The target is a DUF2383 domain-containing protein from Microbulbifer.

Target sequence: MSIIRNDTQVALNDLHVALKRSADHYRDAAEFLQDGEVSAFCGRAATERDQLADAVGKAIREHGELPSVPDRDRETGEQLLERLESLFSADQTREVLQKRLEHERQLLATLGEPEMAALDKQYADLKSRCRDSIGEAIQALEQRIG

Starting binder, the initial parent: SNDSPEEKKRKRPEFGALIEKYVKLALHYKRAGDKENAEKNEKELKKVIREFFLYFYGPATDEQLDAMVKILTRQ

Co-folded model of the target and the binder:
């Protein structure tokens, strides 16, 4: 087994980390928000992103690797402050949803980068599942923000 | 706080370092099964977060602070 990753393995690992981070952000929002409907939406989104991450992780293991994950012990003080600031707001529900929408748009853009074309031959269906999930979340977030 | 912008720039990394310290310690003790020391560090973390928001933004409620501690120290 090579210790040098090919383009497909790089794309899978980057996507896995991004999906795990997306799930964590939705989970944080679900726990923090007091609006029951919005909290439930965020909880479902977190579960869906974990499921997508699991599918990507399975693909990574098929290539003889272990999936890369965010390391909670490696968060810097600045990253921790930024997480705290994203939770602190007088209009918490709207601001949290706007941040989630921004991050979904960034994730969609990331999925469209040339690097992710490495998935098109073997993992087009998985890539489409991710794209559909992100697009549906964008629409749902836009409707809830108004 | 009424501190100058230069003082605020210096203070931010200091708060970040303290928060990073207590998050790492709380997670370390949780993984070790040491509930008492995990809780001690979570209490210190809450104090630092309270001071951070007082300094930069205004008071956070105890409910907000408890949720923030829980989120940052979740395994």
């Amino acid at each position: 087994m090579s210790i040098i990753r090919n383009d497909t393995q790089v794309a899978l690992n980057d996507l896995h980390v991004a999906l795990k981070r997306s799930a964590d952000h939705y989970r944080d929002a679900a726990e923090f928000l007091q609006d029951g409907e919005v909290s439930a939406f965020c909880g479902r989104a977190a579960t869906e992103r974990d499921q997508l991450a699991d599918a990507v992780g399975k693909a990574i293991r098929e290539h003889g690797e272990l999936p890369s994950v965010p390391d909670r012990d490696r968060e810097t003080g600045e990253q921790l402050l930024e997480r705290l600031e994203s939770l602190f707001s007088a209009d918490q529900t709207r601001e949290v949803l706007q941040k989630r929408l921004e991050h979904e748009r960034q994730l969609l853009a990331t999925l469209g980068e040339p690097e992710m074309a490495a998935l098109d031959k073997q993992y087009a269906d998985l890539k489409s599942r991710c794209r559909d999930s992100i697009g549906e979340a964008i629409q749902a977030l836009e409707q809830r923000i108004g | 706080s009424n501190d100058s912008p230069e003082e605020k720039k210096r203070k931010r990394p200091e708060f970040g370092a303290l928060i990073e310290k207590y998050v790492k310690l709380a997670l370390h003790y949780k993984r070790a099964g040491d509930k008492e020391n995990a809780e001690k560090n979570e209490k210190e973390l809450k104090k630092v977060i309270r001071e951070f928001f007082l300094y930069f933004y205004g008071p956070a409620t105890d409910e907000q602070l408890d949720a923030m501690v829980k989120i940052l120290t979740r395994q």

Every structure and binding effect described here is computed, not measured.

Would F53M with A67W likely compromise the binder's hold on the target? Yes, the hold is predicted to weaken. In the parent, F53 on helix 2 rests against target L84 and F88, and A67 on helix 3 against target F32. The mutant has no reliably modelled placement, so neither the lost ring nor the added bulk can be singled out.

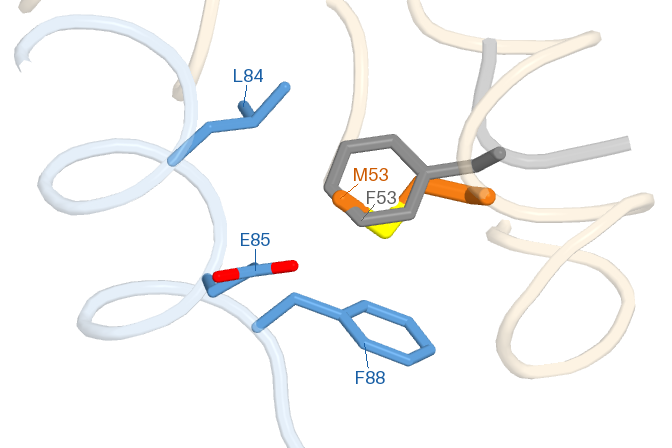
F53M is shown with target L84, E85 and F88, with the old side chain gray, the new one orange and target residues blue. The close-ups each come from a single predicted structure, whose polar contacts are dashed; the text follows the consensus of the predictions, so the two can differ.

What is the expected effect of G16Q with R74E? Binding is likely impaired. On helix 1, Q16 adds a hydrogen bond to target E78. However, the binder's loop residue R74 loses its salt bridges to target D28 and E31, and its replacement puts a negative charge near E31. Repulsion may outweigh the new bond, though neither mutation is tested alone.

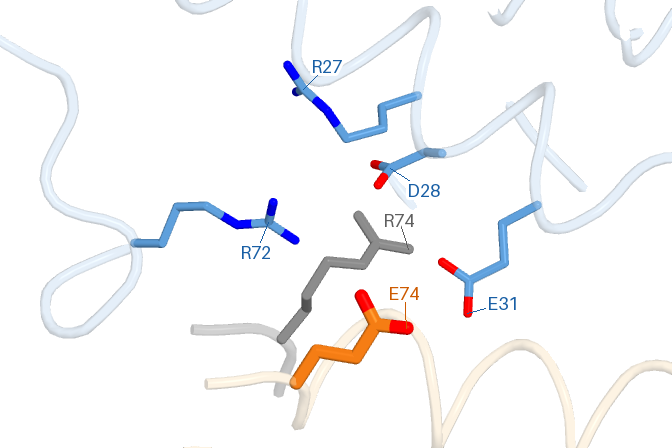
Binder R74E is shown with target R27, D28, E31 and R72.

Does E63R with R74Y cost any binding? No, predicted binding holds. On helix 3, R63 hydrogen bonds to the backbone of target F32. Binder Y74 gives up the salt bridges but lies against target R27 and hydrogen bonds to target R72 through the backbone. Those bridges appear replaceable, and the parent stays.

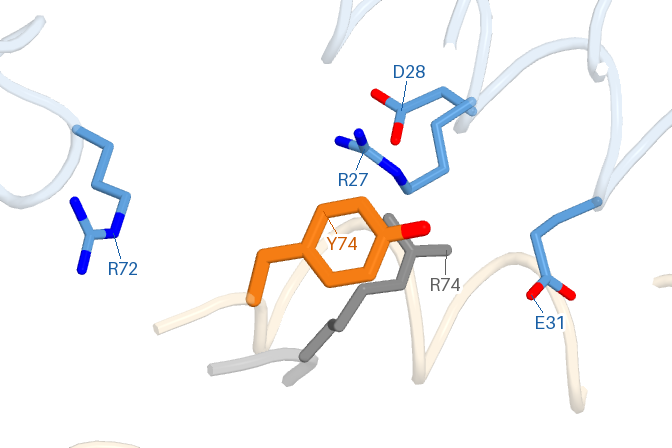
Binder R74Y is shown with target R27, D28, E31 and R72.

Is the Q64N, K70R mutant predicted to be affinity-enhancing, affinity-reducing or neutral? Neutral. On helix 3, the shorter N64 leaves target F88 for F32 and hydrogen bonds to target Q92, while R70 turns a glancing contact with target E31 into a salt bridge. These polar additions bring no net gain and are not kept.

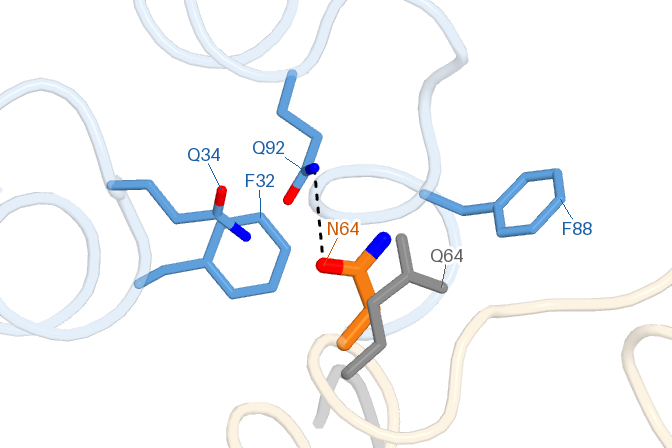
Q64N is shown with target F32, Q34, F88 and Q92.

Would the binder bind better or worse after L72E? Neither; the prediction is similar. Like leucine, this helix 3 glutamate touches target L80 and L84, and it adds a salt bridge to target R83. That pairing may offset the cost of a charge beside leucines. The parent keeps L72.

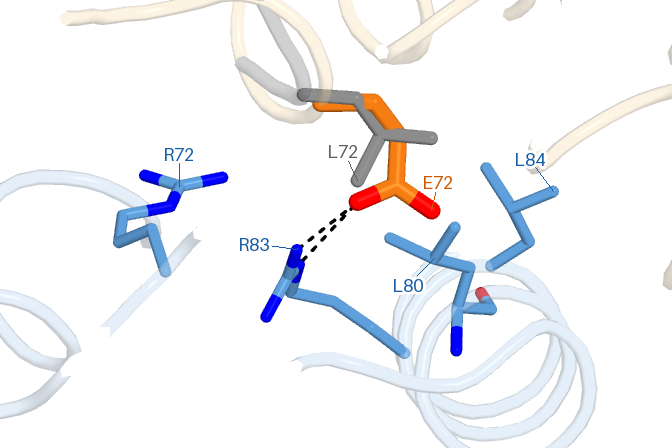
Binder L72E is shown with target R72, L80, R83 and L84.

Are F53Y and I71L together likely to loosen the binder's grip? Yes, a looser grip is predicted. Y53 still meets target L84 and F88 and adds a hydrogen bond to the L84 backbone. On helix 3, L71 keeps contact with target D28 but loses F32. Either that loss or a hydroxyl in nonpolar surroundings could be responsible.

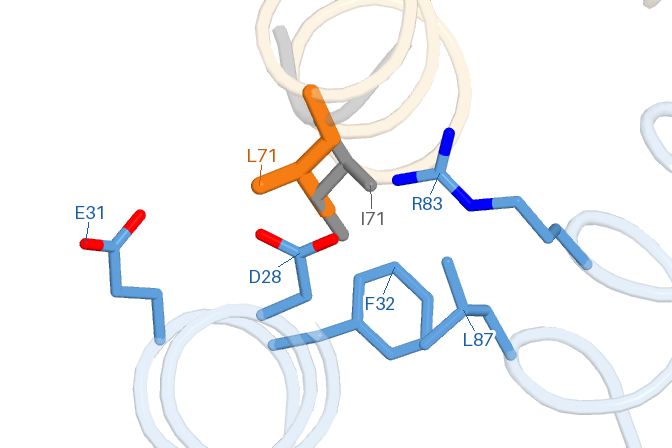
I71L is shown with target D28, E31, F32, R83 and L87.

How is K24R expected to compare with the parent? It is likely comparable. This helix 1 lysine only grazes target D73 and E75, and arginine merely adds a brush with target R74. With the charge preserved and no firm contact made, little changes, and K24 stays.

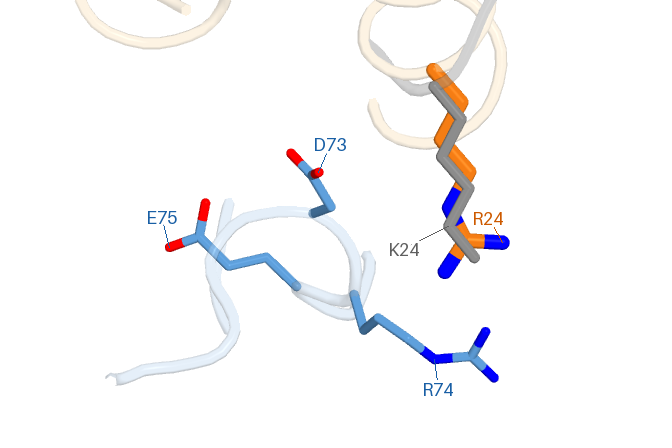
K24R is shown with target D73, R74 and E75.

Is there a binding cost to F52N with F53Y? Yes, predicted binding falls. F52 on helix 2 covers target L81 and E85, whereas the small, polar N52 finds no lasting partner. Y53 retains target F88, but both it and binder I49 lose target L84. Reduced nonpolar packing is a plausible cause.

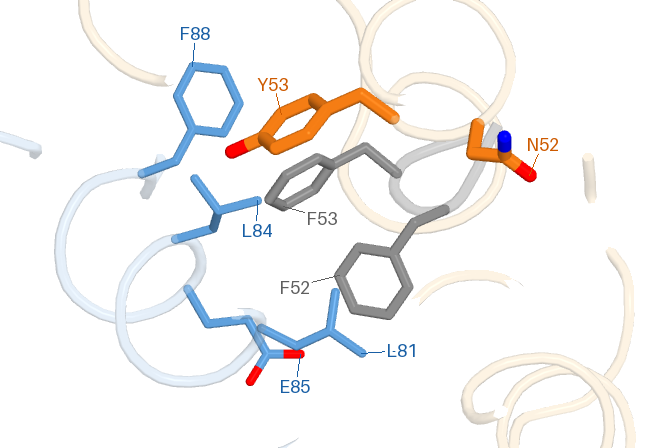
F52N and F53Y are shown with target L81, L84, E85 and F88.

Does R12K count as raising, lowering or preserving predicted affinity? It preserves it. On helix 1, R12 forms salt bridges with target E78 and E85 and leans on target L81. Lysine keeps all but the E78 bridge, which therefore seems dispensable. The parent is unchanged.

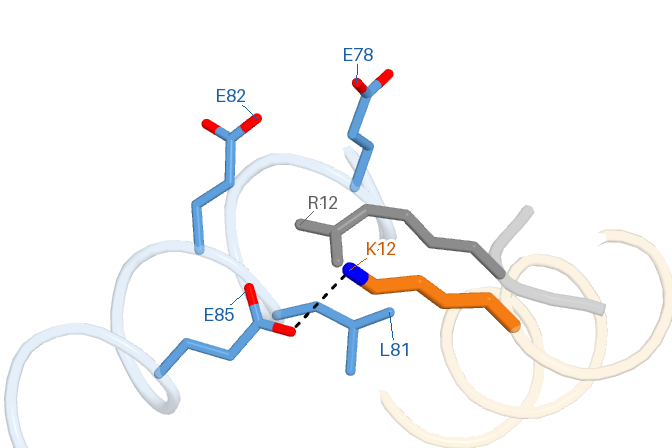
R12K is shown with target E78, L81, E82 and E85.

Should binding be better or worse with Y57F and E63D? About the same, by prediction. On helix 2, F57 loses the tyrosine's hydrogen bond to target E85 but still lies against target E85 and F88. Position 63 only skims target Q34 either way. The ring seems to matter more than its hydroxyl, and neither mutation is kept.

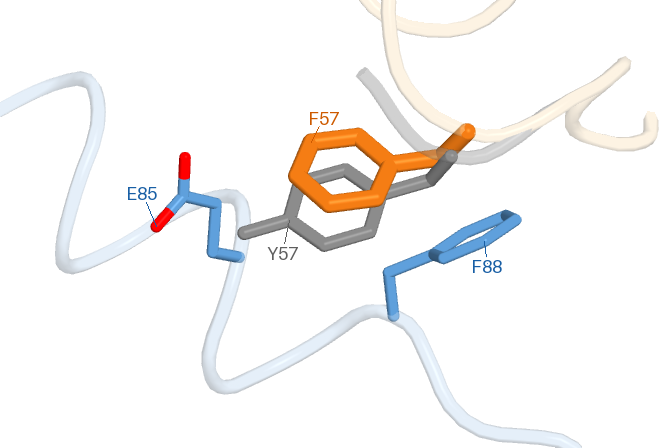
Y57F is shown with target E85 and F88.

Would K24R with R31W compromise the hold? Unlikely; the modelled hold stays about the same. R24 again makes only fleeting contacts. On helix 1, W31 replaces a salt bridge to target D73 with packing against it. Since K24R alone is neutral, this exchange looks roughly even, and the parent stands.

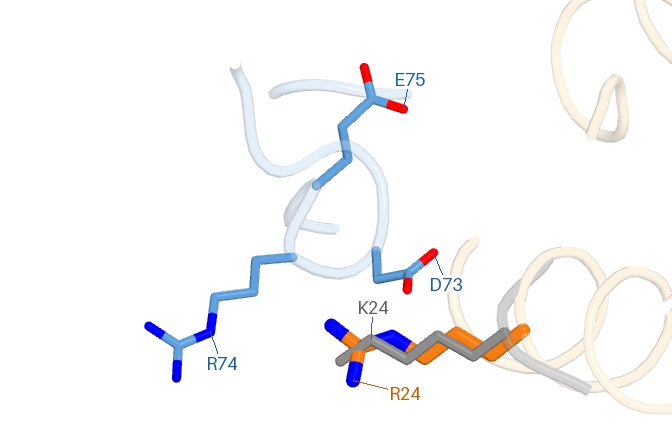
K24R is shown with target D73, R74 and E75.

What binding outcome is expected from E20W? A large improvement. On helix 1, E20 touches target T76, G77 and L80 and hydrogen bonds to the G77 backbone. Tryptophan covers target D73, T76 and L80 and hydrogen bonds to D73, while binder I19 gains target L84.

A broad ring with a hydrogen bond donor probably suits this partly nonpolar, partly acidic patch better than a negative charge does. The gain comes even though binder R31 loses its salt bridge and binder A67 and M68 leave target F32. This mutant becomes the parent.

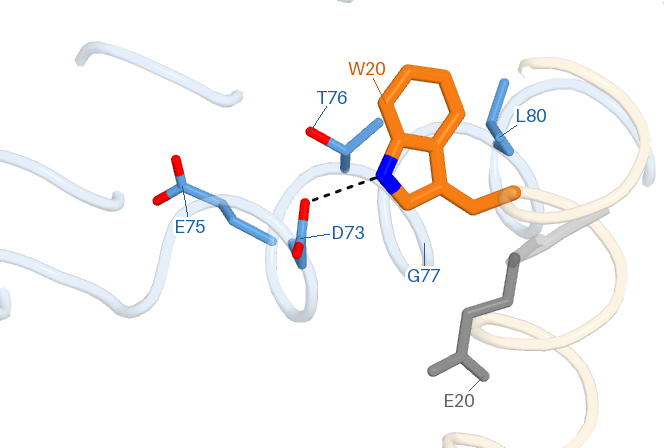
E20W is shown with target D73, E75, T76, G77 and L80.

Does K24N cost the new parent any binding? Yes, the predicted loss is large. K24 only grazes target D73, and N24 has no stable contact, which by itself explains little. However, binder W20 also loses its packing and hydrogen bond with D73. A long, positive side chain at 24 may help support that arrangement, consistent with the earlier tolerance of arginine.

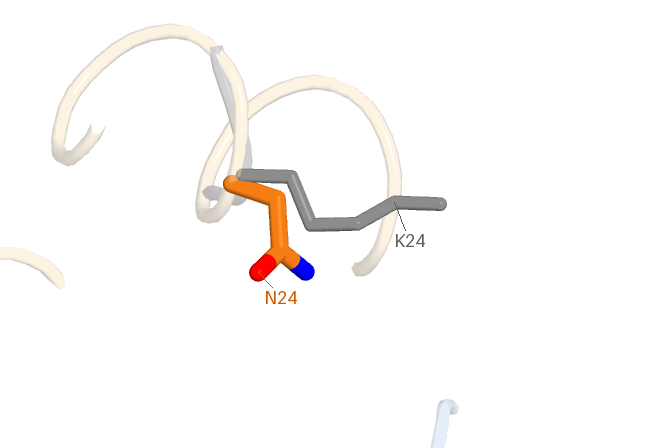
K24N is shown with the old binder laid onto the new pose and no target residue close enough to draw.

Where does F52A fall in predicted affinity: enhancing, reducing or neutral? Strongly reducing. Alanine cannot reach target L81 and E85 as the ring does, and the binder shifts. Its I19 loses target L84, and its W20 loses the hydrogen bond to target D73. F52 thus appears to position the wider interface.

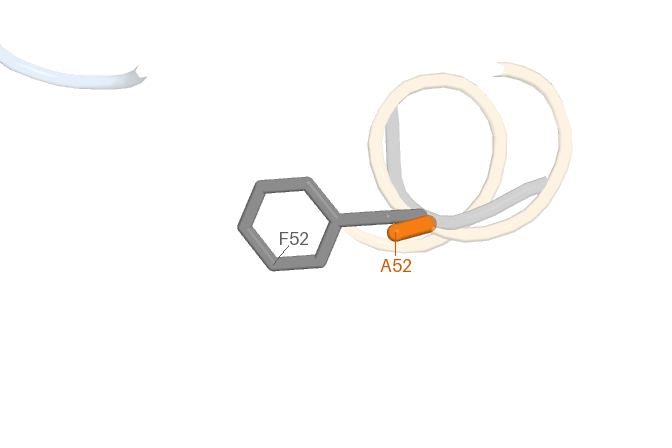
F52A is shown with the old binder laid onto the new pose and no target residue close enough to draw.

Would the binder do better or worse with R12K and L72I? Better, the prediction says. K12 gives up target E78 but keeps L81 and the E85 salt bridge. In this parent, binder L72 rests only on target L84, while the branched I72 reaches target L80 too. R12K was neutral earlier, which hints at a role for isoleucine, but neither is tested alone in this parent. Both are carried forward.

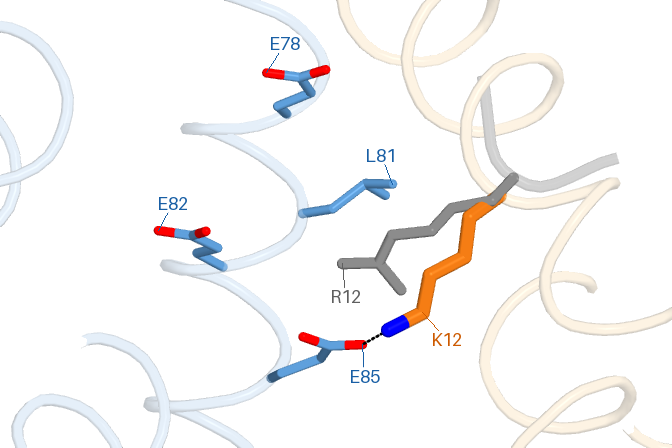
R12K is shown with target E78, L81, E82 and E85.

Is M68L likely to weaken the hold on the target? Yes, a severe weakening is predicted. On helix 3, M68 spans target L84, L87 and F88. Leucine keeps the target leucines but trades F88 for F32, and binder W20 loses target D73. Methionine's longer, flexible chain probably fits where a branched one disturbs the pose. M68 stays.

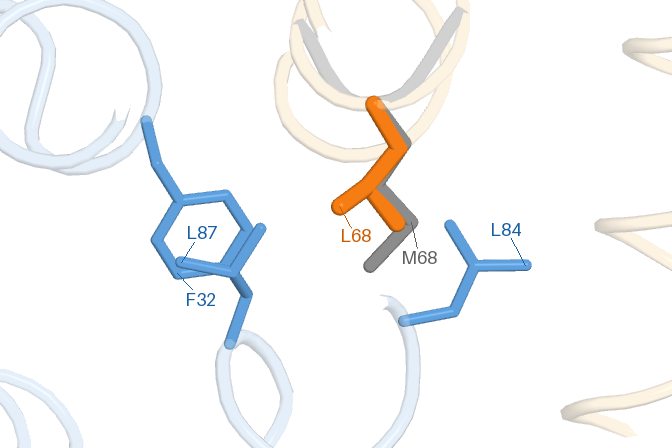
M68L is shown with target F32, L84 and L87, with the old binder laid onto the new pose.

The best design combines R12K, E20W and L72I and is predicted to bind far better than the start, with a confidently modelled interface.

Final sequence: SNDSPEEKKRKKPEFGALIWKYVKLALHYKRAGDKENAEKNEKELKKVIREFFLYFYGPATDEQLDAMVKIITRQ

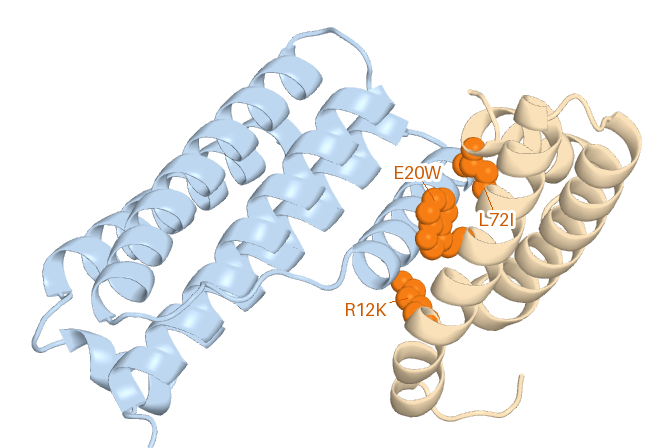
The final complex is shown with the target pale blue, the binder pale orange and the side chains that differ from the start as orange spheres.

The predictions favor a binder that covers the target's helical stretch of L80, L81, L84, L87 and F88 with well-fitting nonpolar side chains. On the binder, that means phenylalanine at 52, methionine at 68 and, on evidence from paired mutations only, phenylalanine at 53. These are supported by isoleucines at 19, 49, 71 and 72 and an aromatic ring at 57. They also favor tryptophan at binder position 20, meeting target D73, T76 and L80, a long positive side chain at 24, and lysine or arginine at 12 to pair with target E85.

Extra polar contacts around the edge bring no clear predicted gain. The changes to avoid are shrinking binder F52, putting leucine at 68, putting asparagine at 24 and, more tentatively, placing a negative charge at 74 near target E31.